The starting design was a 77-residue helical minibinder for which the modelling found no convincing placement on its target, a DUF433 domain-containing protein from the Bacteroidota/Chlorobiota group. All structures and binding effects described here were computed, not measured in a laboratory.

Target sequence: MSEQELLSRIKIVPGVCGGRPTVRGLRITVSNILELLAGGMTELKILEEYPYLEREDIQACLNYASRLSSFSSEPLAATQV

Starting binder: SPPLTEERIEIIAELYVLIWRRRIEEAGIGASEEELAEIVEEEFEKFIARQPPSERERIRRIMRRAAERLRRLAEAQ

In silico complex, binder last:
Amino acid sequence: MSEQELLSRIKIVPGVCGGRPTVRGLRITVSNILELLAGGMTELKILEEYPYLEREDIQACLNYASRLSSFSSEPLAATQV
Amino acid sequence: SPPLTEERIEIIAELYVLIWRRRIEEAGIGASEEELAEIVEEEFEKFIARQPPSERERIRRIMRRAAERLRRLAEAQ
Repeated sequence: MSEQELLSRIKIVPGVCGGRPTVRGLRITVSNILELLAGGMTELKILEEYPYLEREDIQACLNYASRLSSFSSEPLAATQV
Repeated sequence: SPPLTEERIEIIAELYVLIWRRRIEEAGIGASEEELAEIVEEEFEKFIARQPPSERERIRRIMRRAAERLRRLAEAQ
């Protein structure tokens, strides 16, 4: 799956999770996934606990966060308006 | 341009904690949570230094809060 397709899995939908970035518009945020991983949960365990998630969703969250940290001085989403 | 949202800052902080926790585990160093926190704080300051001066204190506060939350989650496991 291309990086562009991975990024397309992250949706900001008004009224869903307070407008936070979510996985495919579901009620689970990028931050929720990162918190599970950072707390020591494996990707396999996450997929078992959240069967509506796909492996690509977790990869998309990591990709999204990585791009934010790398291009923080260039807030593309904020400056594209 | 608008400043970084609190949520994006939290995501960046969470990623830094995750990366460094994994690096320490792979290196076999056996760092304490306090030592991990010191490493992460140093990385936070590098990120913060690239931000507009007027935003730095806000960003620092948000990043520290996120790291402390993750530390408490890890201790609860």

Each candidate was built on and compared with the reference, the best design up to that point. The first carried the binder mutations Glu14Ala/Arg21Glu in helix 1, where neither original residue had reliable contacts. Following these changes, the binder was predicted to bind less tightly, and the start remained the reference. The placement was still uncertain, so contacts could not explain the loss.

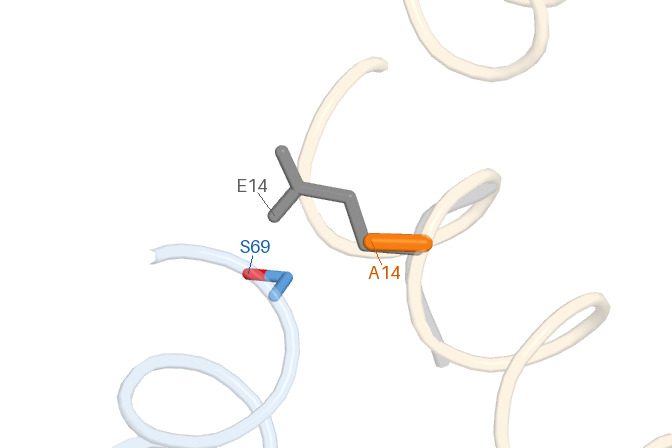
Glu14Ala near target Ser69, with the old binder overlaid on the new pose, the old side chain gray, the new one orange and the target blue. The close-ups each come from a single predicted structure, whose polar contacts are dashed; only those that persist from model to model count as bonds in the text.

Leu18Val shortened another helix 1 side chain whose partners were unknown. With it, the binder was modelled to bind far more tightly, and it became the reference. Val18 rested against target Leu37 and Ala38, suggesting that a compact hydrophobic group fitted a surface that could not readily accommodate leucine.

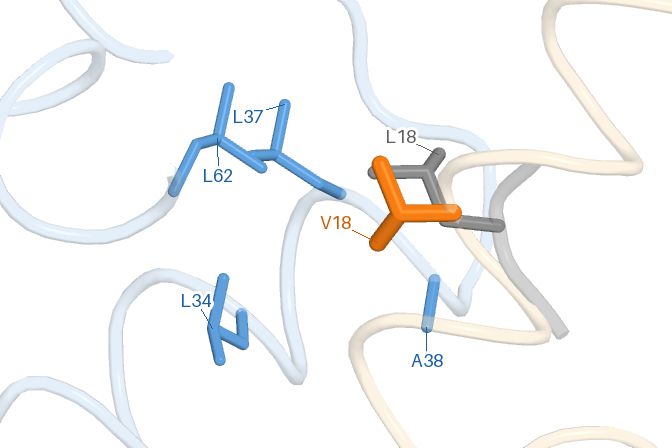
Leu18Val with target Leu34, Leu37, Ala38 and Leu62.

Arg8Glu/Glu14Leu also altered helix 1. Arg8 had leaned on target Leu68, while Glu14 had hydrogen-bonded to target Ser31, touched Leu34 and sat near the negative Glu35. The predicted grip was tighter, and both mutations were carried forward. Glu8 still met target Leu68, and Leu14 lay against Ser31, Leu34 and Glu35. Replacing charge repulsion with nonpolar contact plausibly helped, although neither mutation was tested alone.

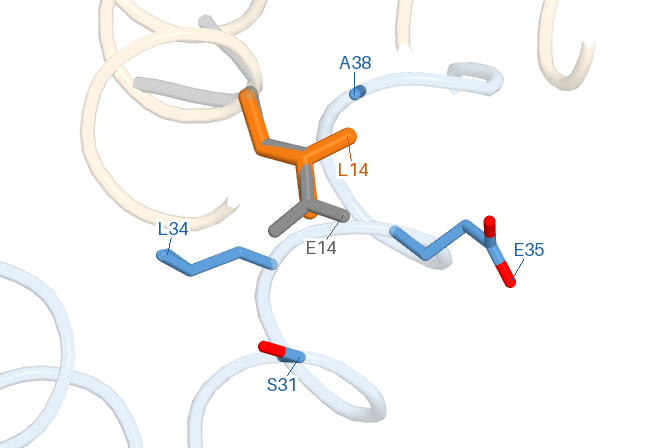
Glu14Leu with target Ser31, Leu34, Glu35 and Ala38.

Glu7Asp shortened a helix 1 residue that had formed a salt bridge with target Arg20, touched Pro21 and hydrogen-bonded to Ser31. Computed binding showed little change, and the reference stood. Asp7 kept only Arg20, salt bridge included, so the other contacts appeared dispensable.

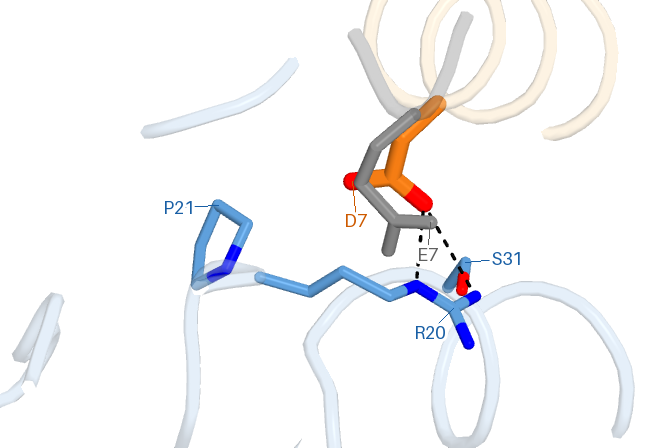
Glu7Asp with target Arg20, Pro21 and Ser31.

Arg50Val/Leu73Lys replaced a helix 2 arginine that grazed target Ser69 and Phe71, and a helix 3 leucine lying against target Glu35. Predicted affinity stayed level, and neither was kept. Val50 had no lasting contact, while Lys73 formed a salt bridge with Glu35. Such a pair may barely repay the cost of shedding water.

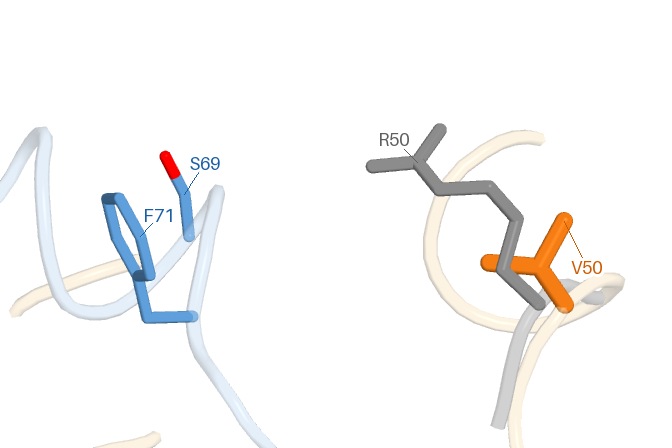
Arg50Val with target Ser69 and Phe71.

Trp20Phe/Arg23Lys changed helix 1 residues with no stable hold on the target. After these mutations, the binder was expected to bind about as tightly as the reference, which was retained. Neither replacement engaged the target, consistent with positions outside the binding face.

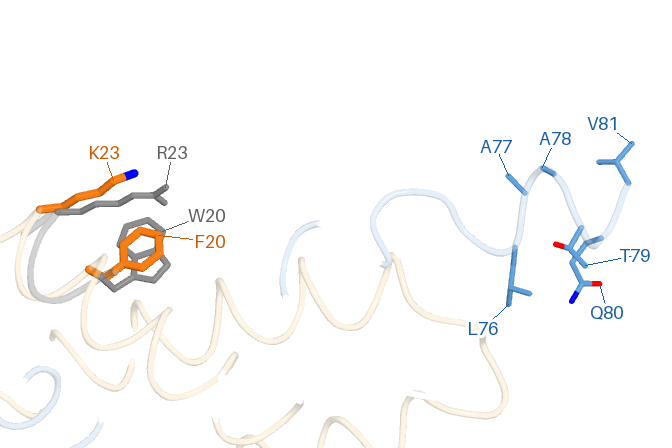
Trp20Phe/Arg23Lys with target residues Leu76 through Val81.

Arg21Tyr/Phe47His spanned helices 1 and 2. Arg21 had hydrogen-bonded to the backbone of target Ala38 and touched Gly40, while Phe47 had brushed target Ser69. With this pair in place, modelled binding was looser, and the candidate was dropped. Tyr21 still touched Gly40 and His47 settled against Ser69, but the backbone hydrogen bond was gone, a possible cause of the loss.

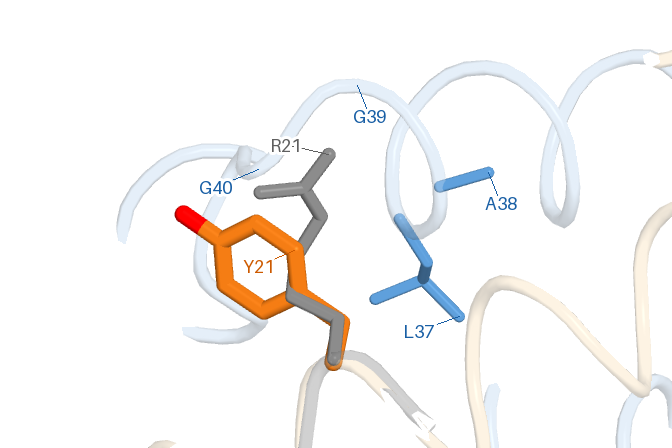
Arg21Tyr with target Leu37, Ala38, Gly39 and Gly40.

Ala31Leu/Gln51Tyr altered binder loops, where Ala31 had no regular partner and Gln51 only skimmed target Phe71. The predicted grip was neither clearly tighter nor looser, so the reference stayed. Neither larger side chain found a lasting contact, which probably left the added bulk unused.

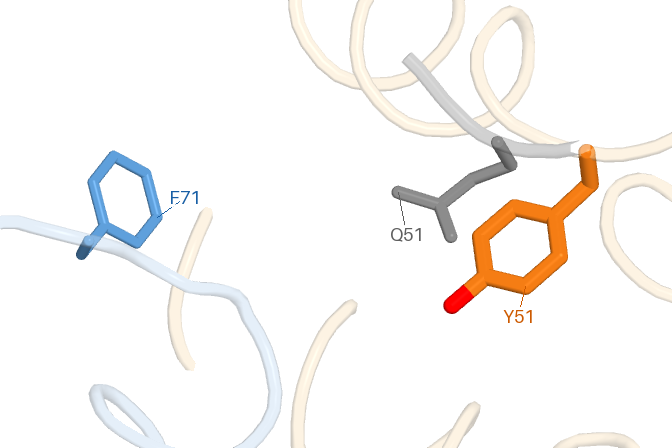
Gln51Tyr with target Phe71.

Arg50Pro revisited the helix 2 residue that lightly touched target Ser69 and Phe71. The computed change in binding was negligible, and arginine stayed. Pro50 lay against target Ser73. Proline often disrupts helices, but may have been tolerated here because the helix was already ending.

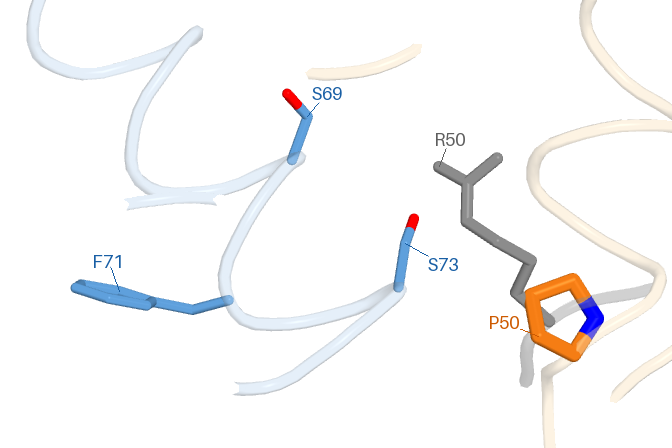
Arg50Pro with target Ser69, Phe71 and Ser73.

Glu7Gln/Arg21Ser neutralised the binder residues that paired with target Arg20 and bonded to the target's Ala38 backbone, respectively. The candidate lost predicted affinity and was set aside. Gln7 touched Arg20 without a salt bridge, Ser21 scarcely reached Ala38, and the binder shifted on the target. Either lost polar interaction could have contributed.

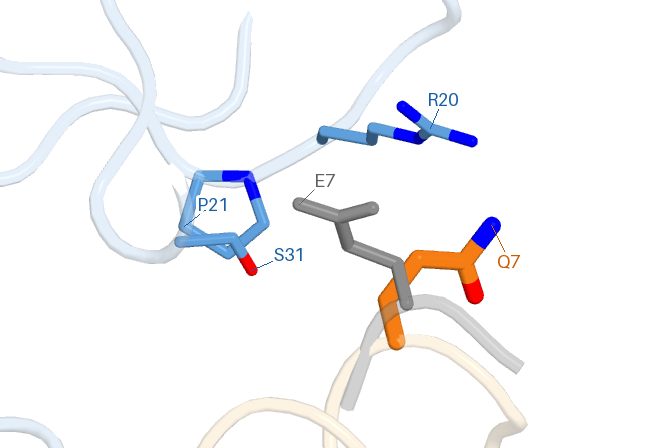
Glu7Gln with target Arg20, Pro21 and Ser31.

Arg21Thr/Glu43Leu replaced the same arginine at target Ala38 and Gly40, along with the binder's Glu43, a helix 2 residue without a steady partner. Following these mutations, the binder was predicted to bind less tightly, and neither was kept. Thr21 only grazed Ala38, and Leu43 remained unengaged. Threonine was probably too short to preserve the backbone hydrogen bond, although its effect was not isolated.

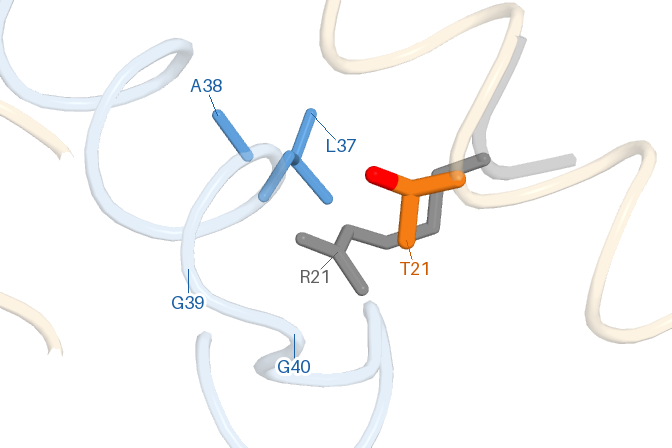
Arg21Thr with target Leu37, Ala38, Gly39 and Gly40.

Trp20Ile removed a helix 1 aromatic group that had no persistent target contact. With isoleucine there, the binder was modelled to bind much as before, and the reference held. Ile20 was equally uninvolved, again suggesting that side-chain size mattered little here.

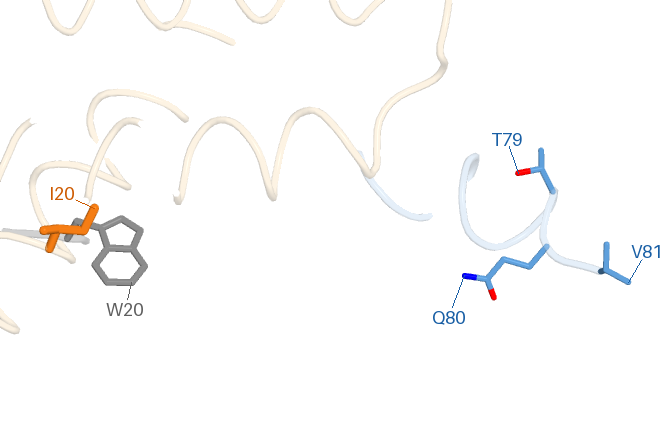
Trp20Ile with target Thr79, Gln80 and Val81.

Arg23Val/Glu43His exchanged charged residues in binder helices 1 and 2, neither in steady contact with the target. The expected grip was essentially unchanged, and the pair was not adopted. The new side chains also found no partners, so these charges seemed unimportant to the interface.

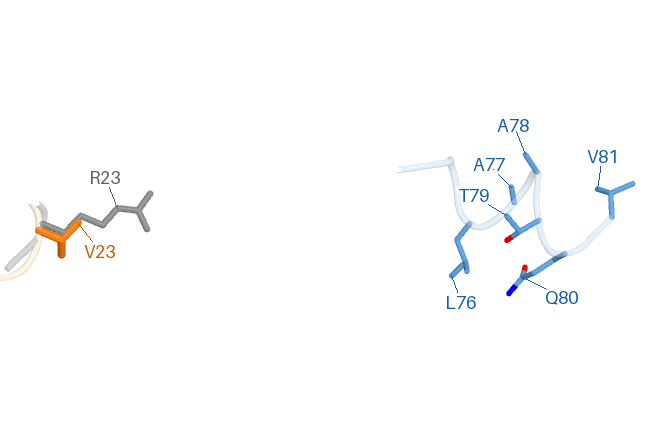
Arg23Val with target residues Leu76 through Val81.

Glu7Thr/Leu70Ala trimmed side chains in helices 1 and 3. Glu7 had engaged target Arg20, Pro21 and Ser31, and Leu70 had rested on target Glu35 and Ala38. Computed binding increased, making this the reference. Thr7 only brushed the former partners, but binder Glu10 took over the Arg20 salt bridge and the Ser31 hydrogen bond. Ala70 kept contact with Ala38, and binder Ala74 reached target Gly39. Smaller side chains may have let the helices seat better, though the gain could not be assigned to either mutation.

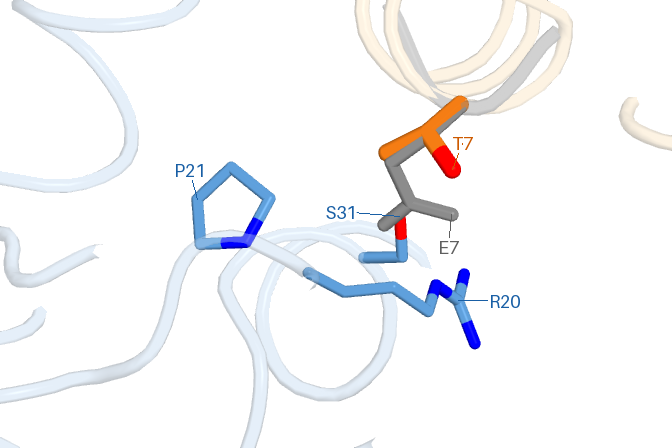
Glu7Thr with target Arg20, Pro21 and Ser31.

Gly30Glu added a charge at a binder loop position with no regular target contact. Predicted affinity was on a par with the reference, and glycine stayed. Glu30 apparently lay too far from the target to matter.

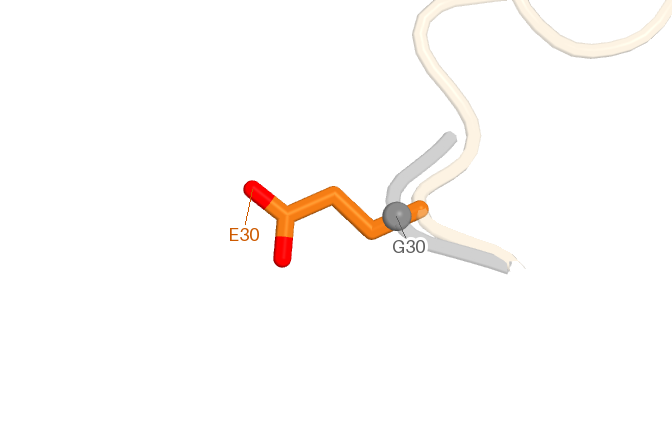
Gly30Glu, with no target residue near enough to be drawn.

Ile11Val/Leu14Phe altered the hydrophobic face of helix 1. Ile11 had nestled among target Val30, Leu34, Ala65 and Leu68, and Leu14 against target Leu34 and Glu35. After the exchange, the binder was predicted to bind about as tightly as the reference, which was kept. Val11 additionally touched target Ser31 and Tyr64, and Phe14 reached Ala38. The patch may already have been adequately filled, or the two changes may have offset each other.

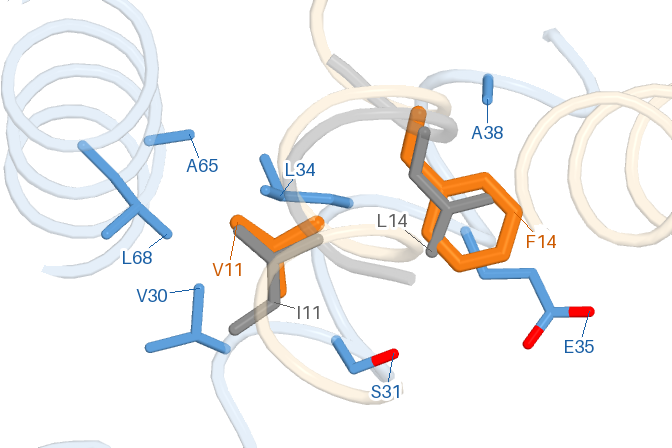
Ile11Val/Leu14Phe with target Val30, Ser31, Leu34, Glu35, Ala38, Ala65 and Leu68.

The best design overall carried Glu7Thr/Arg8Glu/Glu14Leu/Leu18Val/Leu70Ala. It had a confidently modelled interface and was predicted to bind far better than the start.

Final binder: SPPLTETEIEIIALLYVVIWRRRIEEAGIGASEEELAEIVEEEFEKFIARQPPSERERIRRIMRRAAERARRLAEAQ

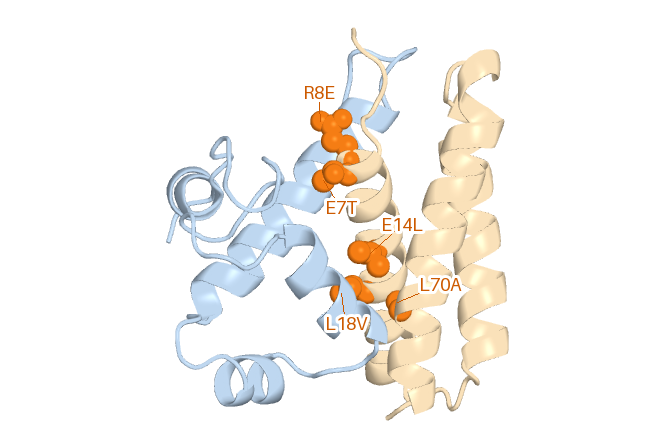
The final complex, with the target pale blue, the binder pale orange and the side chains that differ from the start as orange spheres.

The predictions favored a hydrophobic stripe along binder helix 1: Ile11 and Leu14 around target Leu34, Ile12 on Leu68 and Ser69, Leu15 on Ala65 and Ser66, and Val17 and Val18 at Ala38. Compact valine at position 18 had the clearest support, whereas positions 11 and 14 tolerated a joint hydrophobic exchange. Helix 3 added small side chains, Ala70 and Ala74, against target Ala38 and Gly39.

Around that stripe, the favored design offered complementary polar groups. Binder Glu10 paired with target Arg20, binder Arg22 and Arg69 with target Glu43 and Glu35, and binder Arg21 reached the backbone of target Ala38. Only Arg21 among these was varied, always alongside another mutation, but every candidate lacking it fared worse. The predictions therefore argued against replacing that long hydrogen-bond donor, against leucine at position 18 and, more tentatively, against an acid at position 14 beside target Glu35. They showed no benefit from the substitutions tried in the loops or at binder positions 20, 23, 43 and 50.